Student: How does a nanobody grip helices where greasy phenylalanines and leucines lie among charged glutamates and lysines? My target is a DNA-binding helix-turn-helix protein from Leptospira.

Target sequence: MKSFRTHLKSKLKNEKFKEKFQEEKELINLSLELHDLREKKGLSQSELAKMAHVTQQQLSKIENGINCNLATFLKVCHALDLEVKVRSRKNIA

Starting nanobody, numbered sequentially rather than by an antibody scheme: QVQLVESGGGPVEAGGSLRLSCAASGRTSSILLSAWFRQAPGKEREFLSVLLKGGRVYSIADSVKGRFTMSRDPAKITVYLQMNGLKPEDTAVYYCAALTGSRRFDGFFDESSYDWGQGTQVTVSS

Folding the sequences together gives this model.
Amino acid sequence: MKSFRTHLKSKLKNEKFKEKFQEEKELINLSLELHDLREKKGLSQSELAKMAHVTQQQLSKIENGINCNLATFLKVCHALDLEVKVRSRKNIA
Amino acid sequence: QVQLVESGGGPVEAGGSLRLSCAASGRTSSILLSAWFRQAPGKEREFLSVLLKGGRVYSIADSVKGRFTMSRDPAKITVYLQMNGLKPEDTAVYYCAALTGSRRFDGFFDESSYDWGQGTQVTVSS
Repeated sequence: MKSFRTHLKSKLKNEKFKEKFQEEKELINLSLELHDLREKKGLSQSELAKMAHVTQQQLSKIENGINCNLATFLKVCHALDLEVKVRSRKNIA
Repeated sequence: QVQLVESGGGPVEAGGSLRLSCAASGRTSSILLSAWFRQAPGKEREFLSVLLKGGRVYSIADSVKGRFTMSRDPAKITVYLQMNGLKPEDTAVYYCAALTGSRRFDGFFDESSYDWGQGTQVTVSS
């Protein structure tokens, strides 16, 4: 019988599964950061959605780590006084 | 922390089907993953299936692949385990579990950190 940890370690040897897992982890973590910042600013989902000019349903998707339109994501970030930048990852030998 | 309540278990004949439900309450927005486990009499608890918050990562144990399917409703507060082609060896207590977090999800987790339901008995007669 397999524990979940043993099962996951086995599945992560598959490159397609590993890619999906890392993407999900990154999206979950982004959603947690945006949710925490919204709460820190004392804003409800409805209030932030109005400020960002998005629907509450769109904001809920973002806060649950669900794929969304990039423009929608940027609108929410700007309403939270965030700037979005990209940078190269450093290679690991 | 969340509270989880399983339902839908019971007696069923071999070859039959059941759908288990797991209703979550409490801090459900902090659930990062949901999972199903089972424990047969005299055996260790066995992982069955997992679904991560975003819905992109789903996995199921080889022992039940093709027969069991995990799903979640659109509101993401109820998860299901559809069990088809049931066999006597599927007789067990079935548990719903969830991992919650409010900070960084690093992909590493220990089953002892989960919130667990009380379990629902599934008994498959031949």

Tutor: It has to cover the nonpolar patches without stranding the charges beside them. Every structure and binding change here is a computational prediction, not an observation.

Student: Would the binder mutations Gly107Trp and Asp110Glu disrupt binding?

Tutor: No, predicted binding looks undisturbed, so the start remains the running best. In CDR3, tryptophan adds packing against target Lys25 and Ile28, but binder Phe105 loses Ile28, perhaps an even trade. Position 110 only grazes target Arg5 either way.

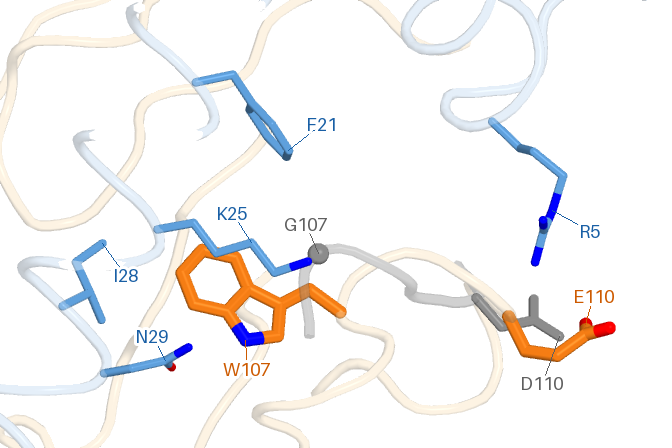
Gly107Trp and Asp110Glu near target Arg5, Lys25 and Ile28, with old side chains gray, new ones orange and target residues blue. Dashes in these pictures mark polar contacts in a single prediction; the description keeps to bonds found in a majority of the models.

Student: Lys53Arg, Ser59Asp and Phe108Ser: keep or toss?

Tutor: Toss; predicted binding worsens. In CDR2, Arg53 adds a hydrogen bond to the target's Glu63 backbone, while Asp59 trades target Phe17 for a salt bridge with Lys11. Ser108 gives up the ring's packing on target Arg5. The lost packing may outweigh the polar gains.

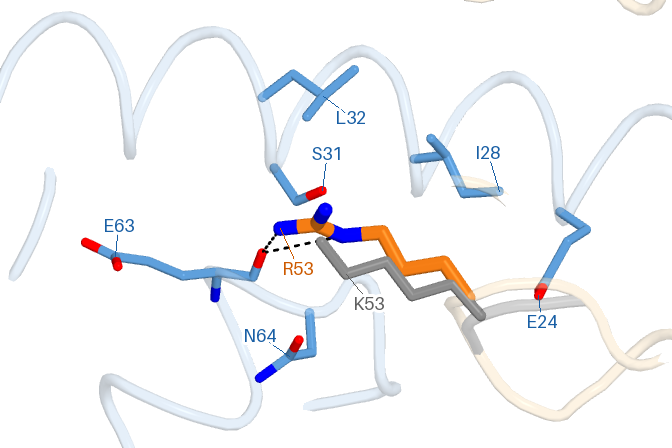
Lys53Arg beside target Ile28, Glu63 and Asn64.

Student: Do Lys53Leu, Ser59Val and Phe105Glu leave affinity intact?

Tutor: No, predicted affinity drops. Leu53 keeps lysine's partners, target Ile28 and Asn64, but Val59 cannot make serine's hydrogen bond to target His7. Glu105 pairs with target Lys25 while surrendering the ring's packing on Lys25 and Ile28. Either loss could matter.

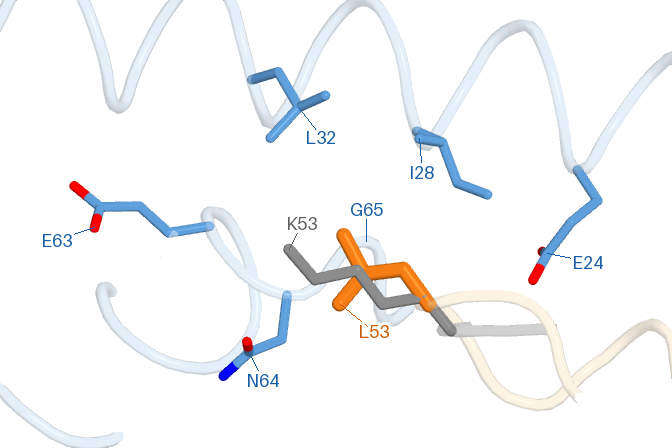
Lys53Leu beside target Ile28 and Asn64.

Student: If built, would a candidate with Ser59Pro and Phe105Val beat the running best?

Tutor: Probably not; it is predicted to fall far short. No reliable pose emerges, so contacts cannot explain it. Proline lacks the hydroxyl that bonds to target His7 and might distort the binder's backbone, but that is inference.

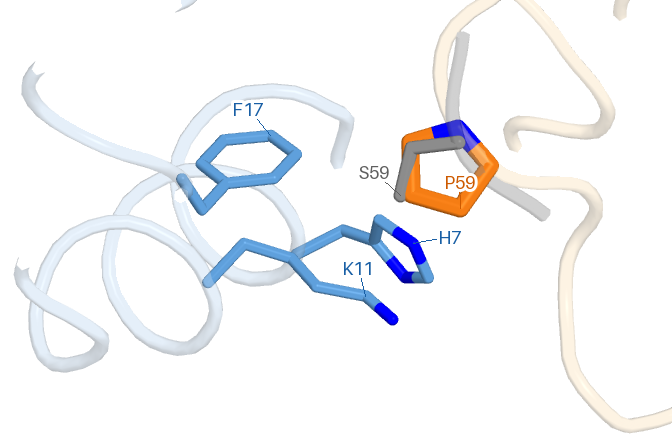
Ser59Pro with target His7, Lys11 and Phe17.

Student: Are Arg56His and Asp110Tyr tolerated without loss of affinity?

Tutor: No, the model expects a loss. Arg56 in CDR2 forms a salt bridge with target Glu24, rests on Leu27 and bonds to the Gly65 backbone. The shorter, mostly neutral histidine manages only a backbone bond to Glu24. Tyr110 still just brushes target Arg5.

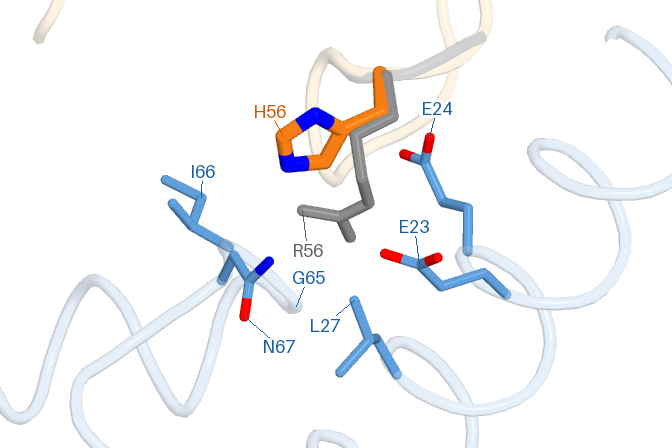
Arg56His near target Glu24, Leu27 and Gly65.

Student: I'm tempted to drop Leu33Val with Phe109Tyr. Would I miss a better binder?

Tutor: No, predicted binding is about the same. Position 33 in CDR1 hardly meets the target. Tyr109 keeps target Leu8 and exchanges Phe4 for Arg5, Lys9 and Leu12, while binder Phe47 loses its backbone bond to target Lys2. The gains and losses may cancel.

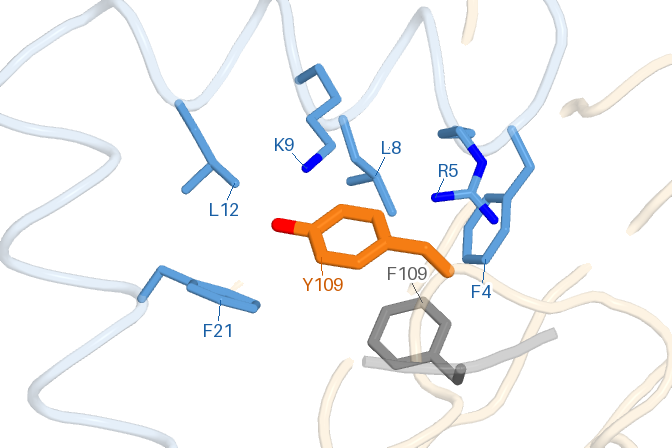
Phe109Tyr among target Phe4, Arg5, Leu8, Lys9 and Leu12.

Student: Would Arg56Gly and Ser102Asn disrupt binding?

Tutor: No, it looks undisturbed in the prediction. Gly56 forfeits the salt bridge but makes backbone bonds to target Lys20 and Glu24, and binder Ser29 gains a bond to target His35. Those may compensate, so the bridge seems dispensable here. Position 102 contributes little either way.

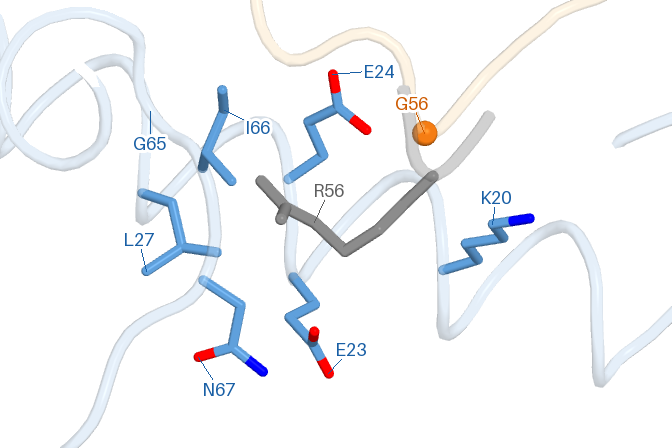
Arg56Gly near target Lys20, Glu24 and Gly65.

Student: Gly107Asn and Phe109Trp: keep or toss?

Tutor: Either; computed binding is unaffected, and the start stays. Asn107 finds no lasting partner. Trp109 retains target Phe4 and Leu8 and adds Arg5, so a larger ring fits without evident benefit.

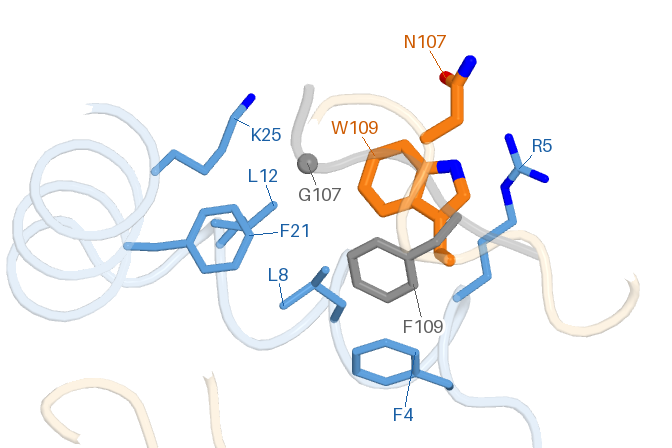
Phe109Trp and Gly107Asn near target Phe4, Arg5 and Leu8.

Student: Do Leu32Arg, Val50Met and Ser59Asp leave affinity intact?

Tutor: No, modelled affinity falls. Binder Arg32 adds a bond to target Asn29, and Asp59 again pairs with target Lys11. But Met50 moves from target Phe4 to Phe21, and binder Phe47 loses its backbone bond to Lys2. A looser hold on the target's N-terminus may be the cost.

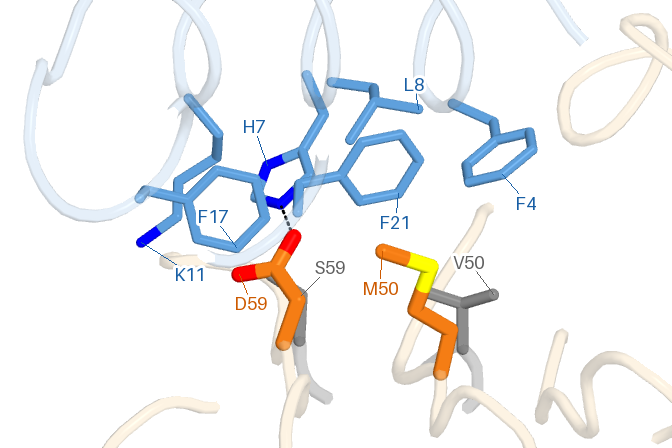
Ser59Asp and Val50Met near target Phe4, His7, Lys11 and Phe21.

Student: Would a candidate with Gly55Ala and Arg104Ser beat the running best?

Tutor: Probably not; it is expected to fall short. Ala55 preserves the backbone bond to target Glu24. Ser104 loses arginine's salt bridge with target Glu33, and neighboring binder Phe105 lets go of Ile28 and Asn29, which points tentatively to CDR3.

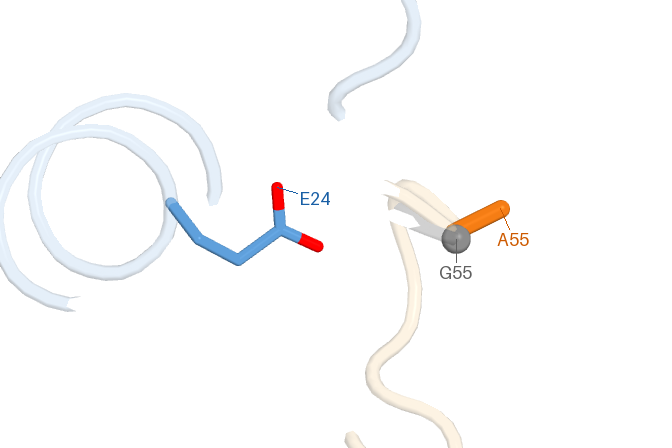
Gly55Ala beside target Glu24.

Student: Are Leu32Ala, Lys53Arg and Arg103Gly tolerated?

Tutor: Yes, and predicted affinity even improves, so all three enter the running best. Arg53 keeps target Ile28 and Asn64, reaches Leu32 and bonds to the Glu63 backbone. Binder Ala32 withdraws from close packing on target Leu32, and Gly103 removes a side chain that only skimmed it. The trimming may make room for arginine. Lys53Arg also appeared in a losing candidate, so credit belongs to the combination.

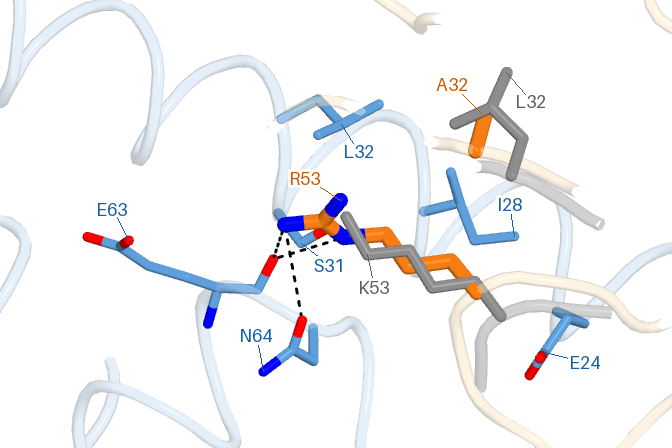
Lys53Arg and Leu32Ala near target Ile28, Leu32, Glu63 and Asn64.

Student: If I drop Ser29Ala, Leu52Val and Arg53Lys, do I miss a better binder?

Tutor: No, drop them; predicted binding declines sharply. Ala29 cannot hydrogen-bond to target His35. The shorter Val52 keeps target Glu24 but loses Phe21 and Ile28, and Lys53 no longer reaches target Leu32. Together they probably leave the nonpolar face less covered.

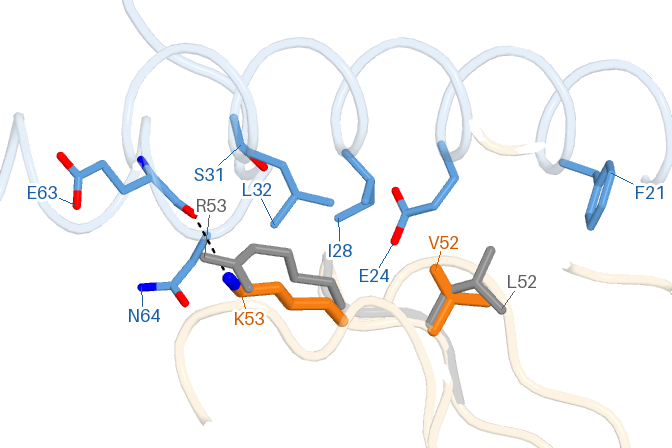
Arg53Lys and Leu52Val near target Phe21, Glu24, Ile28 and Leu32.

Student: Would Gly55Phe and Phe109Ser disrupt binding?

Tutor: No, modelled binding holds level, and the running best stays. Phe55 retains the backbone bond to target Glu24. Ser109 abandons target Leu8 and Phe21, but nearby CDR3 residues gain backbone bonds to target Asn29 and Arg5. Apparently this loop can manage without that ring.

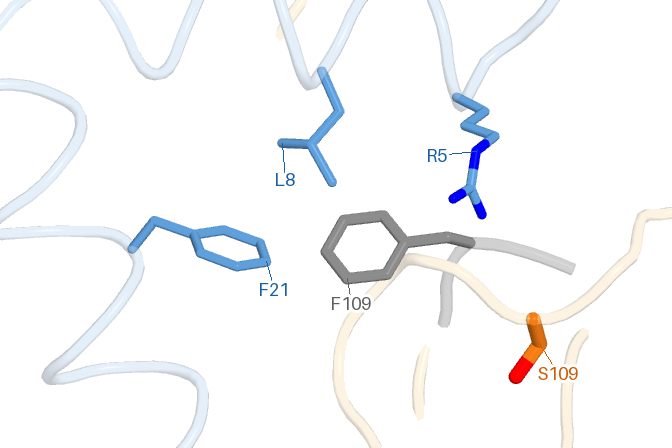
Phe109Ser near target Arg5, Leu8 and Phe21.

Student: Arg53Leu and Val57Lys: keep or toss?

Tutor: Toss; computed binding worsens. Leu53 preserves the packing but cannot bond to the target's Glu63 backbone. Val57 nestles against target Phe17, Lys20, Phe21 and Glu24, whereas Lys57 holds none of them. A charge probably suits that partly aromatic patch poorly.

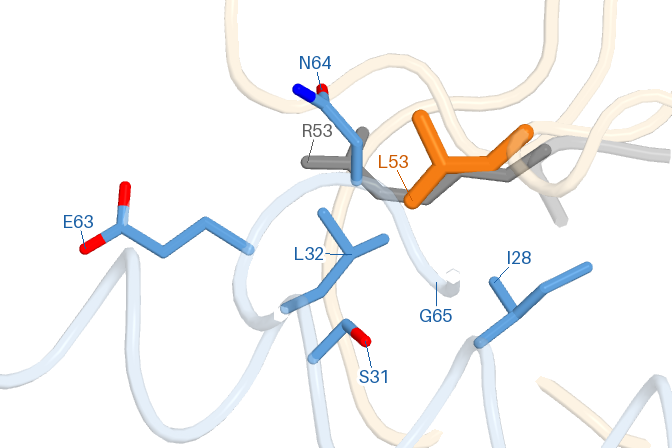
Arg53Leu beside target Ile28, Leu32, Glu63 and Asn64.

Student: Do Phe105Val and Phe109Arg leave affinity intact?

Tutor: Predicted affinity actually increases, and both join the running best. Val105 replaces ring packing on target Lys25 and Asn29 with a backbone bond to Lys25, while binder Ser102 settles against Asn29. Arg109 keeps target Leu8, loses Phe21 and sits near the like-charged Arg5, so the contacts don't readily explain the gain. Val105's showing here does make proline the likelier culprit in their earlier pairing.

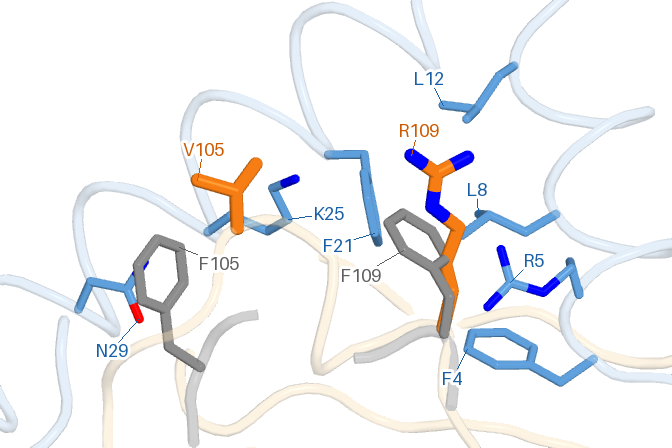
Phe109Arg and Phe105Val near target Arg5, Leu8, Lys25 and Asn29.

Student: Would a candidate with Arg53His and Arg109Lys beat the running best?

Tutor: Probably not; the prediction has it falling short. His53 keeps target Ile28 and Asn64 but misses Leu32 and the Glu63 backbone, plausibly for lack of reach. Lys109 still rests on target Leu8, though binder Val105 loses its bond to Lys25.

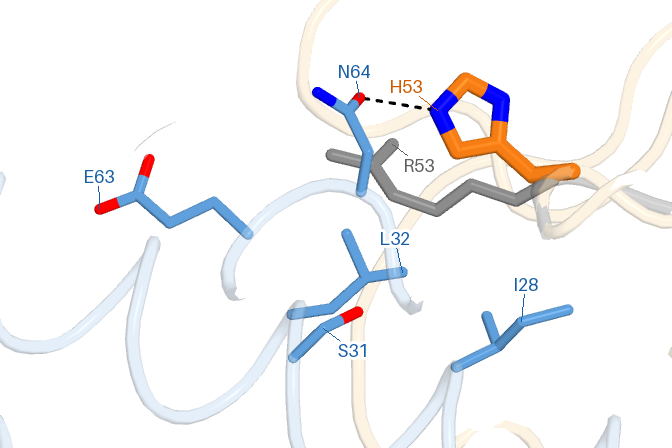
Arg53His near target Ile28, Leu32, Glu63 and Asn64.

Student: Are Arg56Gly, Arg109Tyr and Asp110Leu tolerated?

Tutor: No, computed affinity declines. Gly56 loses arginine's bonds to target Glu24 and Gly65, this time without replacement backbone bonds, which may explain the contrast with its earlier showing. Tyr109 keeps target Leu8, Leu110 barely meets Arg5, and binder Val105 again loses its bond to Lys25.

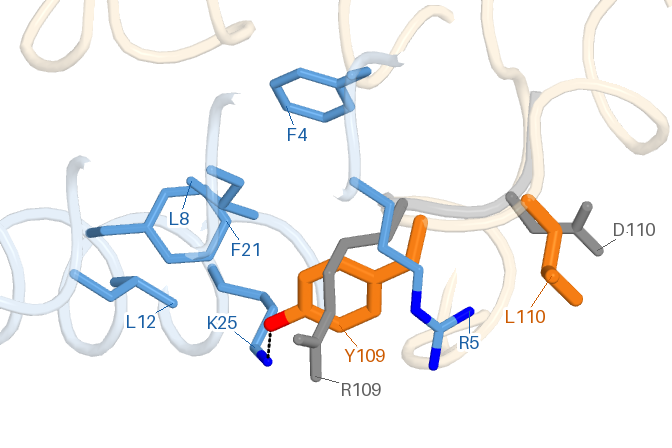
Arg109Tyr and Asp110Leu near target Arg5, Leu8 and Lys25.

Student: Would dropping Leu52Phe, Arg53Phe and Arg109Pro mean missing a better binder?

Tutor: No, drop them; predicted binding falls steeply. Phe52 shifts toward target Phe4 and Leu8. Phe53 moves toward target Phe21 and Lys25, abandoning the bonds to Glu63 and Asn64, and Pro109 trades target Leu8 for Phe4. The rings seem to displace CDR2, though proline may contribute.

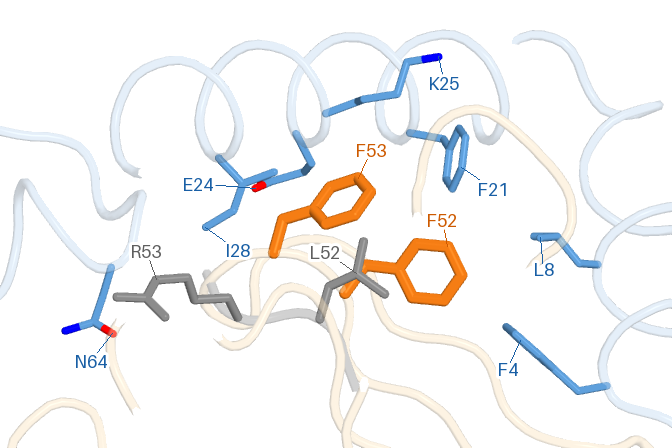
Arg53Phe and Leu52Phe near target Phe4, Phe21, Ile28 and Asn64.

Student: Which design is best overall?

Tutor: The one carrying Leu32Ala, Lys53Arg, Arg103Gly, Phe105Val and Phe109Arg. It is predicted to bind better than the start, with a confidently modelled interface.

Final sequence: QVQLVESGGGPVEAGGSLRLSCAASGRTSSIALSAWFRQAPGKEREFLSVLLRGGRVYSIADSVKGRFTMSRDPAKITVYLQMNGLKPEDTAVYYCAALTGSGRVDGFRDESSYDWGQGTQVTVSS

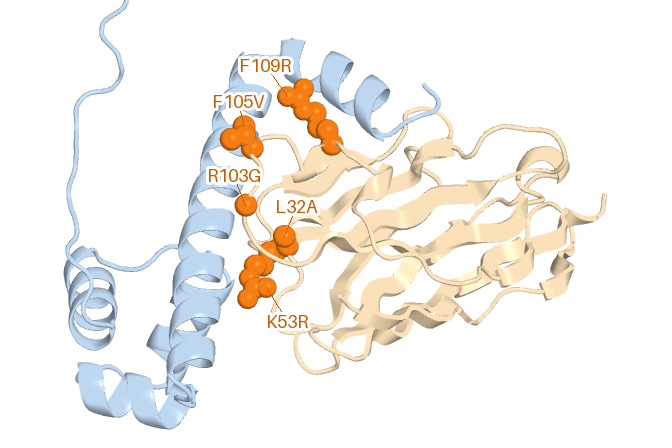
The whole final complex, with the target pale blue, the binder pale orange and side chains that differ from the start as orange spheres.

Student: So what does this target want from a binder?

Tutor: The predictions favor nonpolar cover edged with hydrogen bonds. Binder Phe37, Phe47 and Val50 cover target Phe4, while the aliphatic Leu52 and Val57 share the patch formed by target Phe17, Phe21 and Ile28. Position 53 does best with arginine, long enough to cross target Ile28 and Leu32 and bond to Glu63 and Asn64, alongside small residues at binder positions 32 and 103.

The binder's backbone from 54 to 56 holds target Glu24, helped by Arg56's salt bridge. Small hydroxyls suit binder positions 29 and 59, facing target His35 and His7. In CDR3, Val105 and Arg109 are favored as a pair, while changes at 107 and 110 show no benefit.

The predictions discourage shrinking or enlarging Leu52, putting a charge at 57, and replacing Arg53 or Ser59, especially the latter with proline. They also suggest that a new salt bridge is no guarantee of a gain. Since these mutations come in groups, each single-position preference remains an inference.